Designing a nanobody against mitochondrial cardiolipin hydrolase

The target is mitochondrial cardiolipin hydrolase from Panheteroptera.

Target sequence: MCYKVDCPYRKLRYLLDILDSCEQTLDVCIHLLTSVEIANSIVGAHKRGARVRVICDNEMSTNKGSQVRYIYENGVEVRIPLLNYHMHSKIAIVDGKKVMTGSVNWTVQGMYGNWDNLVVTSQKDIVQDAMDTFNYIWDDPLTSKFL

Starting nanobody, numbered sequentially along the chain: QVQLVESGGGLVQAGGSLRLSCAVSGRTPGVGAMGWFRQAPGKEREFVAGISRSGRISYVADSAKGRFTISRDNAKNSVYLQMDSLKPEDTALYYCAARVFFFGLYSLDEDEIDYWGQGTQVTVSS

Modelled complex:
Amino acid sequence: MCYKVDCPYRKLRYLLDILDSCEQTLDVCIHLLTSVEIANSIVGAHKRGARVRVICDNEMSTNKGSQVRYIYENGVEVRIPLLNYHMHSKIAIVDGKKVMTGSVNWTVQGMYGNWDNLVVTSQKDIVQDAMDTFNYIWDDPLTSKFL
Amino acid sequence: QVQLVESGGGLVQAGGSLRLSCAVSGRTPGVGAMGWFRQAPGKEREFVAGISRSGRISYVADSAKGRFTISRDNAKNSVYLQMDSLKPEDTALYYCAARVFFFGLYSLDEDEIDYWGQGTQVTVSS
């Protein structure tokens, strides 16, 4: 509980700390990403030598303020599902050992506005299911490389 | 377009068993978690069971725990609900439900379901 300082950044700091803890792999499936801080943590993992893969919603990847091009231009592998569905996932899989998920969009407004649940777990079955699902989408012929 | 088709419903005596099937047709790579809901006459639709895309994680509502088992065969694009020790209060229209691009398994919320089947009737006589 944050009661002494600006509480609006508590959820963002927690998310950044988890992303910054990545040593080997980072797999991200996200609907909308506009936060520069989160984008920098993703790029930072890539620059430290981790394997970083990002799946983003097709329409949201070019939304105003999207950080997906910045991430891509910094060498991160990005893919876009070209199905007729909008992807609403908000998930990161850190080192194949920890899953971070919830209803919070990775946007400035999501971090400051309506606080939704953010769940972090290392339960093996949940982590393995998330990895299987990520790879299933990543390897699908209709999940296109960004640009 | 994804289409869900239920089968296996019918009339059964209390204590009996039924196996519901839900066949998924159309482009399936985006389909993640699936599950079953049911609606008795005059009542709201309620969650019965859910299963993750990989089938590793499943959850059964308290009213059916120990009696119903959900399973998934991705090679056949099908989800099954094995219903044992059926009671008259299990009488309902049973709907298959699917959510696309969904990681893990939460209890499936009705308002987050992307596709519904038309339902199959289960009637349990005393």

Every structure and every change in binding described here is computed, not measured.

1. Does making the swaps Met34Thr and Phe103Pro in the starting nanobody damage its interface with the target? Yes, predicted binding suffers greatly. Binder Met34 has no steady contact with the target, but Phe103, in CDR3, nestles among target Cys29, Ser89, Ile91, Ala130, Thr133, Phe134 and Ile137. The mutant cannot be placed reliably on the target. Proline probably leaves this largely nonpolar pocket unfilled while constraining the loop, though Met34Thr may share the blame. The template, meaning the best design so far, remains the starting nanobody.

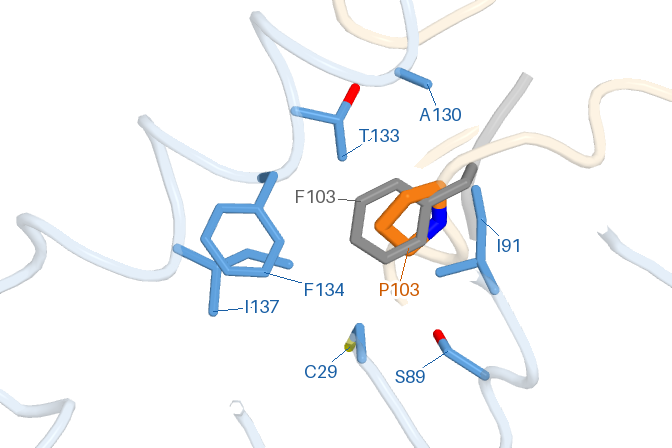
Phe103Pro overlaid on the template's pose, with the old side chain gray, the new one orange and target residues, including Ile91, Phe134 and Ile137, blue. Dashes in these pictures mark polar contacts in a single prediction; the text counts only contacts that most of the models share.

2. What happens to binding if we go with Ser54Asn? It is predicted to get weaker. In the template, Ser54 of CDR2 hydrogen-bonds to target Asp129, on a helix, whereas the mutant has no convincing bound arrangement. Asparagine can also donate a hydrogen bond, so the difficulty may lie in its greater size and different geometry. Ser54 stays.

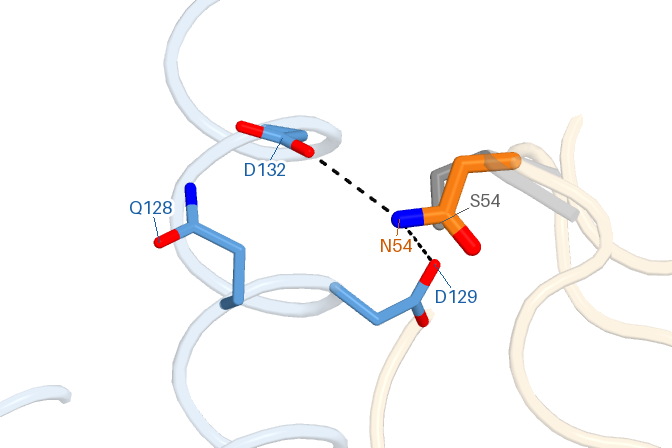
Ser54Asn beside target Gln128, Asp129 and Asp132.

3. In which direction do Pro29Ser, Arg53Leu and Asp109Glu together push binding? Nowhere much; the prediction stays put. In CDR1, Pro29 rests against target Asp140, while Ser29 hydrogen-bonds to it and touches target Leu142. In CDR2, Leu53 keeps the arginine's contact with target Tyr136 and adds Thr133. Binder position 109, in CDR3, makes no lasting contact with either side chain. The new contacts bring no net gain, and none of the swaps is carried forward.

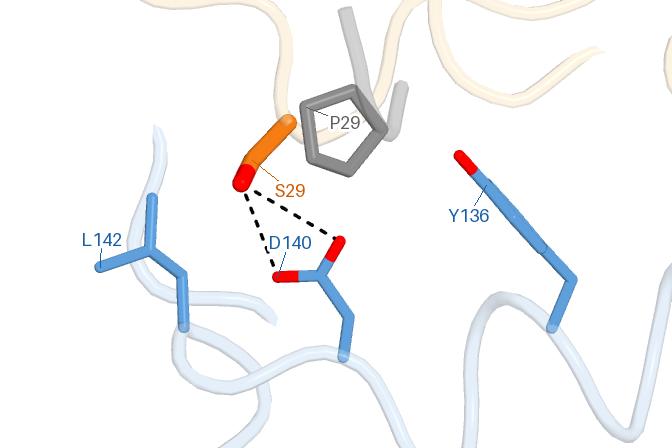
Pro29Ser with target Tyr136, Asp140 and Leu142.

4. Is Ser54Tyr positive, negative or null for affinity? Strongly negative, by prediction. The serine that bonds to target Asp129 gives way to a bulky ring, and no trustworthy complex emerges. Tyrosine still has a hydroxyl, but holds it much farther from the backbone. Together with Ser54Asn, this suggests that the site needs a small hydrogen-bond donor. The template is unchanged.

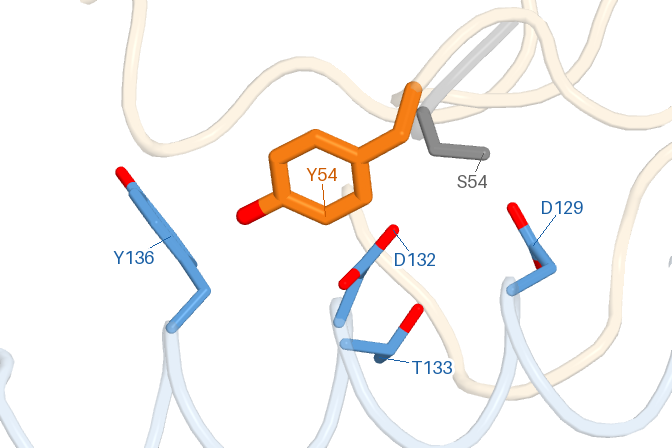
Ser54Tyr near target Asp129, Asp132, Thr133 and Tyr136.

5. Does the mutant carrying Ser52Asn, Val100Lys and Phe101Val hold on to the target more tightly? Seemingly not; its modelled grip loosens. In the template, Ser52 of CDR2 hydrogen-bonds to target Asp129, and Val100 of CDR3 leans on target Tyr85. Binder Phe101 lies against target Pro81, Leu83, Tyr85 and Ile137, with a backbone hydrogen bond to Ser89. The mutant's placement is uncertain, and since every swap alters a contacting residue, none can be singled out. All three are dropped.

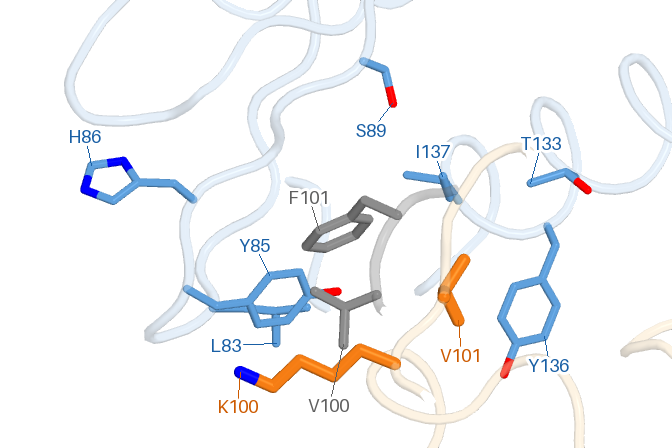
Phe101Val and Val100Lys with target residues including Leu83, Tyr85, Ser89 and Ile137.

6. If the template acquires Arg53Pro, Phe103Tyr and Tyr106Lys, which way does binding move? Far downward, according to the prediction. In the template, Arg53 touches target Tyr136, Phe103 fills the pocket around target Ile91 and Phe134, and Tyr106 of CDR3 meets target Thr101. The mutant yields no dependable contacts to compare. Burying a hydroxyl in a greasy pocket could be costly, as could forcing proline into CDR2 or trading a ring for a charge, but these effects cannot be separated. The template stands.

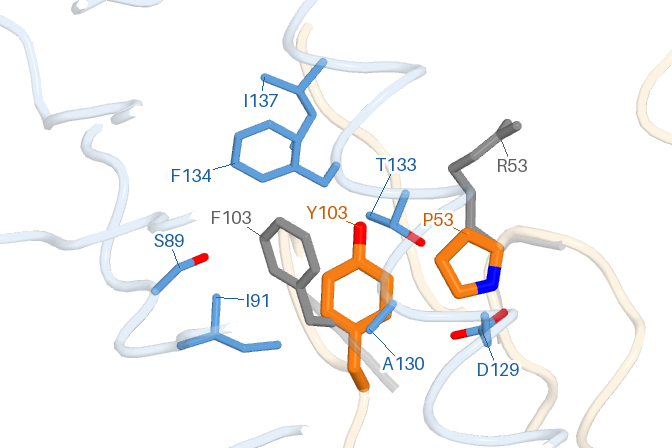
Phe103Tyr and Arg53Pro overlaid on the template's pose, with target residues including Ile91, Asp129, Thr133 and Phe134.

7. Would Arg53Val with Ile57Asn harm the interface? Yes, binding is expected to suffer. Both positions are in CDR2, where Arg53 contacts target Tyr136 and Ile57 lies along target Asp125, Ile126 and Asp129. How the mutant would sit is unresolved. A polar asparagine plausibly covers that stretch of helix less well than isoleucine, although the valine may contribute too. Neither swap is kept.

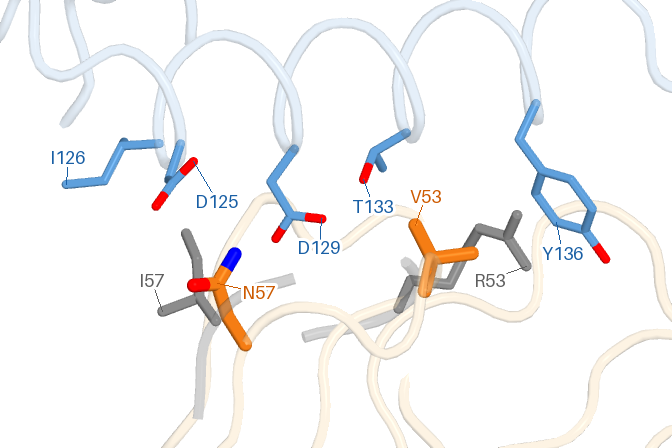
Arg53Val and Ile57Asn with target Asp125, Ile126, Asp129, Thr133 and Tyr136.

8. What becomes of binding with Pro29Leu and Phe101Lys? It improves greatly in the prediction. Where binder Pro29 touches only target Asp140, Leu29 reaches Pro81, Leu83, Tyr136, Asp140 and Leu142, and forms a backbone hydrogen bond to Tyr136. Binder Lys101 keeps none of the phenylalanine's contacts, so CDR1 takes over target Pro81 and Leu83 from CDR3. The nanobody shifts, with its Arg27 now hydrogen-bonding to the backbone of target Leu82, its Gly30 backbone bonding to target Tyr85, and its Arg53 touching target Thr133. Leucine seems well suited to this nonpolar patch, but removing the phenylalanine may be what lets it in, so the credit belongs to the pair. This mutant becomes the template.

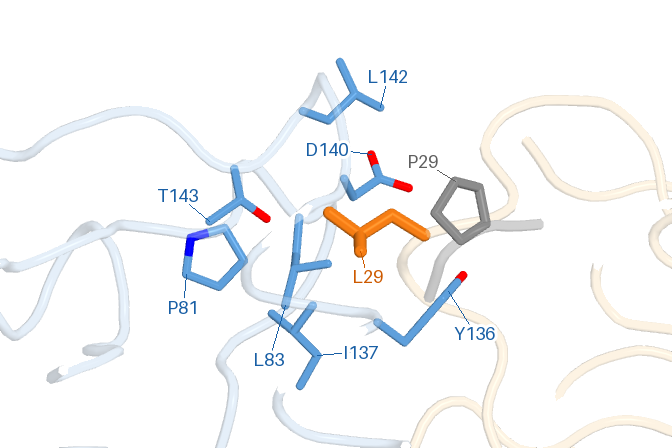
Pro29Leu among target residues including Pro81, Leu83, Tyr136, Asp140 and Leu142.

9. Which way do Phe102His and Leu105Val push binding? Steeply downward, as computed. In the template's CDR3, Phe102 sits against target Leu83, Met87, Tyr136 and Ile137, while Leu105 has no persistent target contact. The mutant finds no well-defined position. A smaller, more polar ring may cover that hydrophobic surface poorly, but a beta-branched valine could equally disturb the loop's shape. Both swaps are set aside.

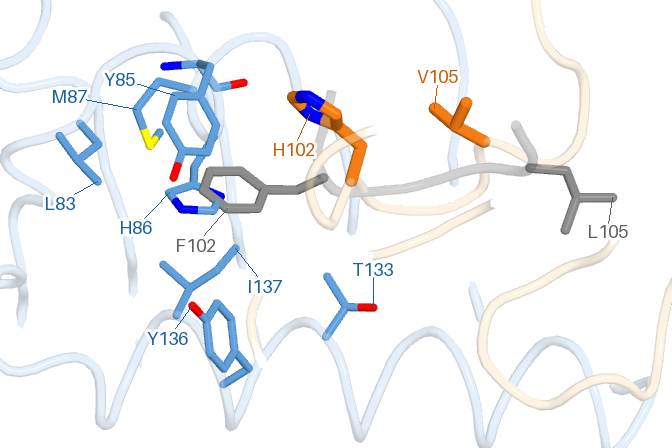
Phe102His and Leu105Val with target residues including Leu83, Met87, Tyr136 and Ile137.

10. How does Ile57Val rate for affinity: positive, negative or null? Negative, and by a large predicted margin. The template's Ile57 contacts target Ile126 and Asp129, and with valine the complex is no longer modelled with confidence. Only a methylene group is lost, which suggests that nonpolar character is not enough and that the reach of isoleucine matters. The earlier mutant containing Ile57Asn fits this reading. Ile57 is retained.

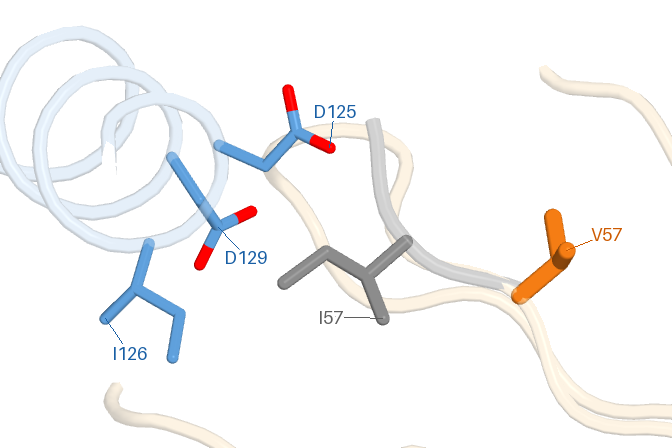
Ile57Val overlaid on the template's pose, beside target Asp125, Ile126 and Asp129.

11. Does the Arg99Glu mutant grip the target more tightly? Apparently not; its predicted hold weakens. Neither residue at this CDR3 position touches the target steadily, yet contacts change elsewhere. Binder Arg53 gains hydrogen bonds to target Thr133 and the backbone of Asp132. Meanwhile CDR1 loses the backbone hydrogen bonds from its Thr28 and Leu29 to target Tyr136, and from its Gly30 to target Tyr85. The charge reversal may act indirectly, altering how the loops sit in this particular template, which stays as it is.

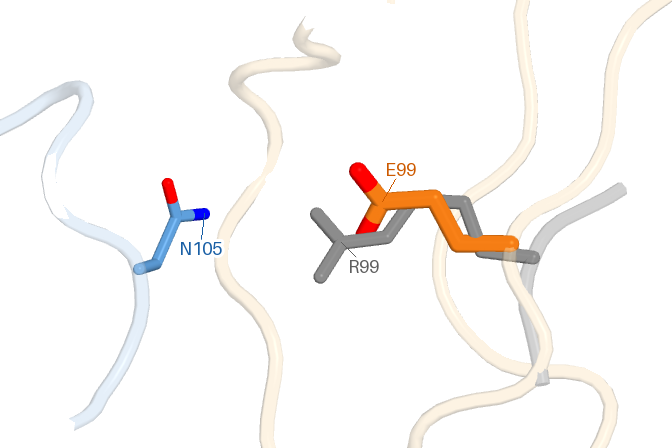
Arg99Glu with target Asn105.

12. Suppose the template takes on Leu105Arg: where does binding go? Sharply down, the prediction says. Binder Leu105 has no regular partner on the target, and the mutant cannot be positioned with any certainty, so contacts do not explain the result. Both mutants that replace this leucine fare badly, hinting that it supports the conformation of CDR3. The leucine stays.

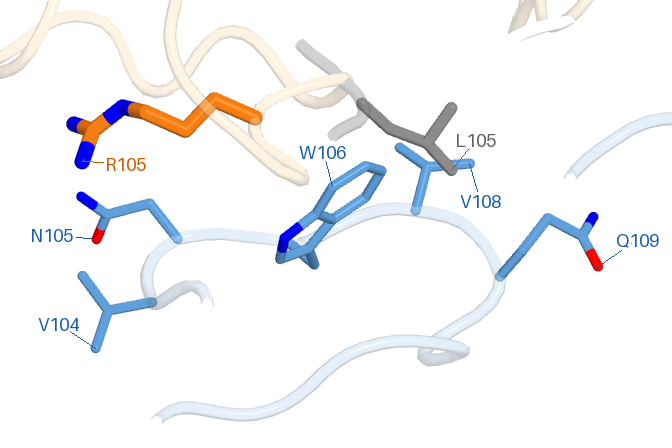
Leu105Arg overlaid on the template's pose, near target Val104, Asn105, Trp106, Val108 and Gln109.

13. Do Ser52Thr and Glu112Pro damage the interface? Yes, computed binding suffers badly. Binder Ser52 hydrogen-bonds to target Asp129, Glu112 in CDR3 has no stable target contact, and the mutant gives no credible bound structure. Threonine keeps the hydroxyl but adds a methyl group that may crowd it, while proline may distort CDR3. Either could account for the loss, and neither is adopted.

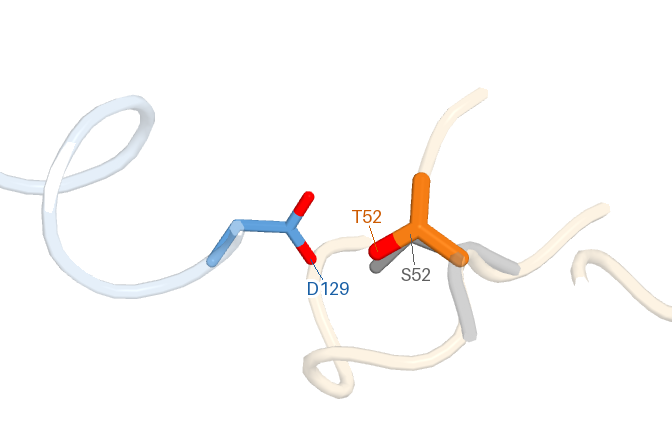
Ser52Thr overlaid on the template's pose, next to target Asp129.

14. What happens to binding if we combine Arg53Leu, Arg99Glu and Phe102His? It is predicted to improve. Binder Leu53 keeps contact with target Tyr136 but gives up Thr133, and binder Glu99 makes no steady contact. His102 retains only target Ile137 from the patch that the phenylalanine covers. Elsewhere, binder Leu29 gains target Ile137 and loses its packing and backbone bond with Tyr136. These mostly reduced contacts do not explain the gain. Arg99Glu alone is unfavorable, and the other swaps appear earlier in a neutral and a much poorer mutant, so their effects seem to depend on their company. All three enter the template together.

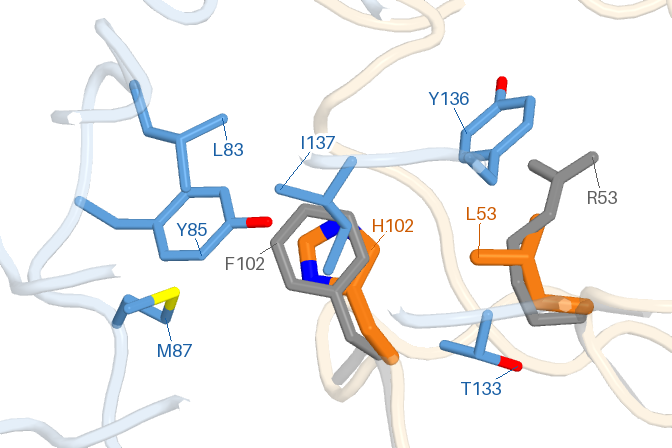
Phe102His and Arg53Leu with target residues including Leu83, Met87, Thr133, Tyr136 and Ile137.

15. In which direction do Leu29Tyr, Ser54Tyr and Phe103Met move binding? A long way down, by prediction. The template's Leu29 fits against target Pro81, Leu83, Ile137, Asp140 and Leu142. Its Ser54 bonds to target Asp129 and touches Asp132, and its Phe103 still occupies the pocket. No reliable binding mode appears for the mutant. Ser54Tyr is very unfavorable alone in the starting design and may suffice here, so the result says little about the other two swaps. The template is kept.

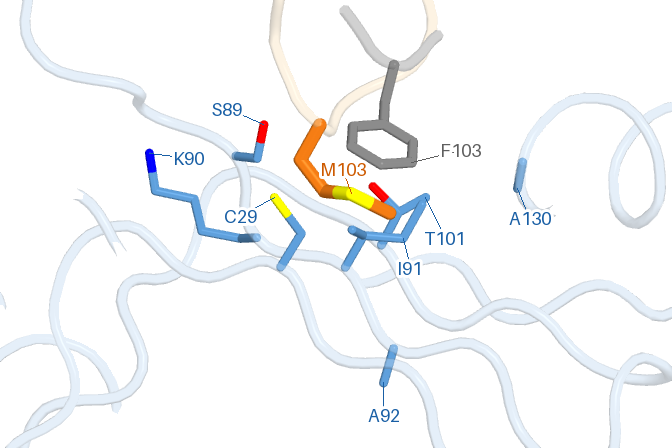
Phe103Met overlaid on the template's pose, among target residues including Cys29, Ser89, Ile91 and Ala130.

16. Is Tyr106Phe positive, negative or null for affinity? Positive, according to the prediction. The swap removes only a hydroxyl from CDR3, and neither the template's tyrosine nor the new phenylalanine contacts the target consistently. Contacts therefore offer no explanation, though a less polar ring might help the loop settle. The swap is kept.

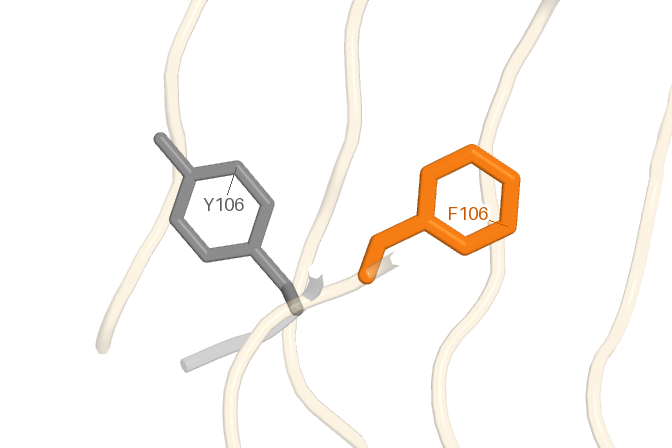
Tyr106Phe, with no target residue close enough to be drawn.

This last mutant is the best design overall, with predicted binding far better than that of the starting nanobody and a confidently modelled interface. It carries Pro29Leu, Arg53Leu, Arg99Glu, Phe101Lys, Phe102His and Tyr106Phe.

Final sequence: QVQLVESGGGLVQAGGSLRLSCAVSGRTLGVGAMGWFRQAPGKEREFVAGISLSGRISYVADSAKGRFTISRDNAKNSVYLQMDSLKPEDTALYYCAAEVKHFGLFSLDEDEIDYWGQGTQVTVSS

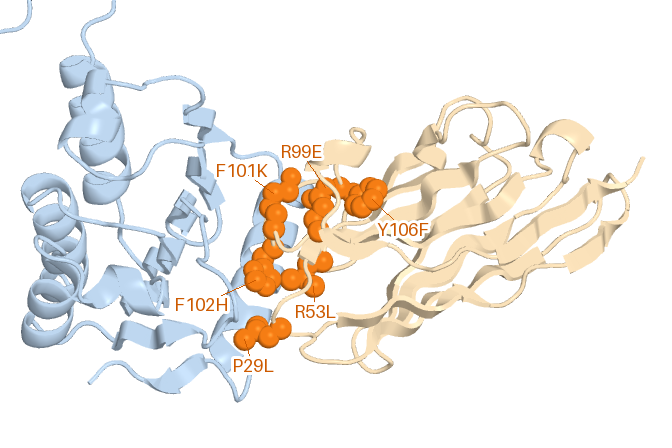
The whole final complex, with the target pale blue, the binder pale orange and the side chains that differ from the start as orange spheres.

The predictions favor a binder that combines nonpolar packing with small, well-placed hydrogen-bond donors. In CDR3, Phe103 fills the target pocket that includes Ile91, Ala130, Phe134 and Ile137. Every mutant replacing it fares far worse, although each carries other swaps too. In CDR1, leucine at position 29, introduced together with Lys101, covers target Pro81, Leu83 and Leu142, while the backbones of binder Gly30 and Val100 bond to target Tyr85. CDR2 meets the acidic face of a target helix, with Ser52 and Ser54 bonding to target Asp129, Arg56 forming a salt bridge with target Asp132, and Ile57 resting on target Ile126.

The predictions disfavor larger side chains at binder position 54, a shorter one at 57 and arginine at 105, and, less certainly, any replacement of Ser52. They favor phenylalanine over tyrosine at 106 despite the lack of direct contact, and they support Leu53, Glu99 and His102 as a set, with no evidence that any of them helps alone.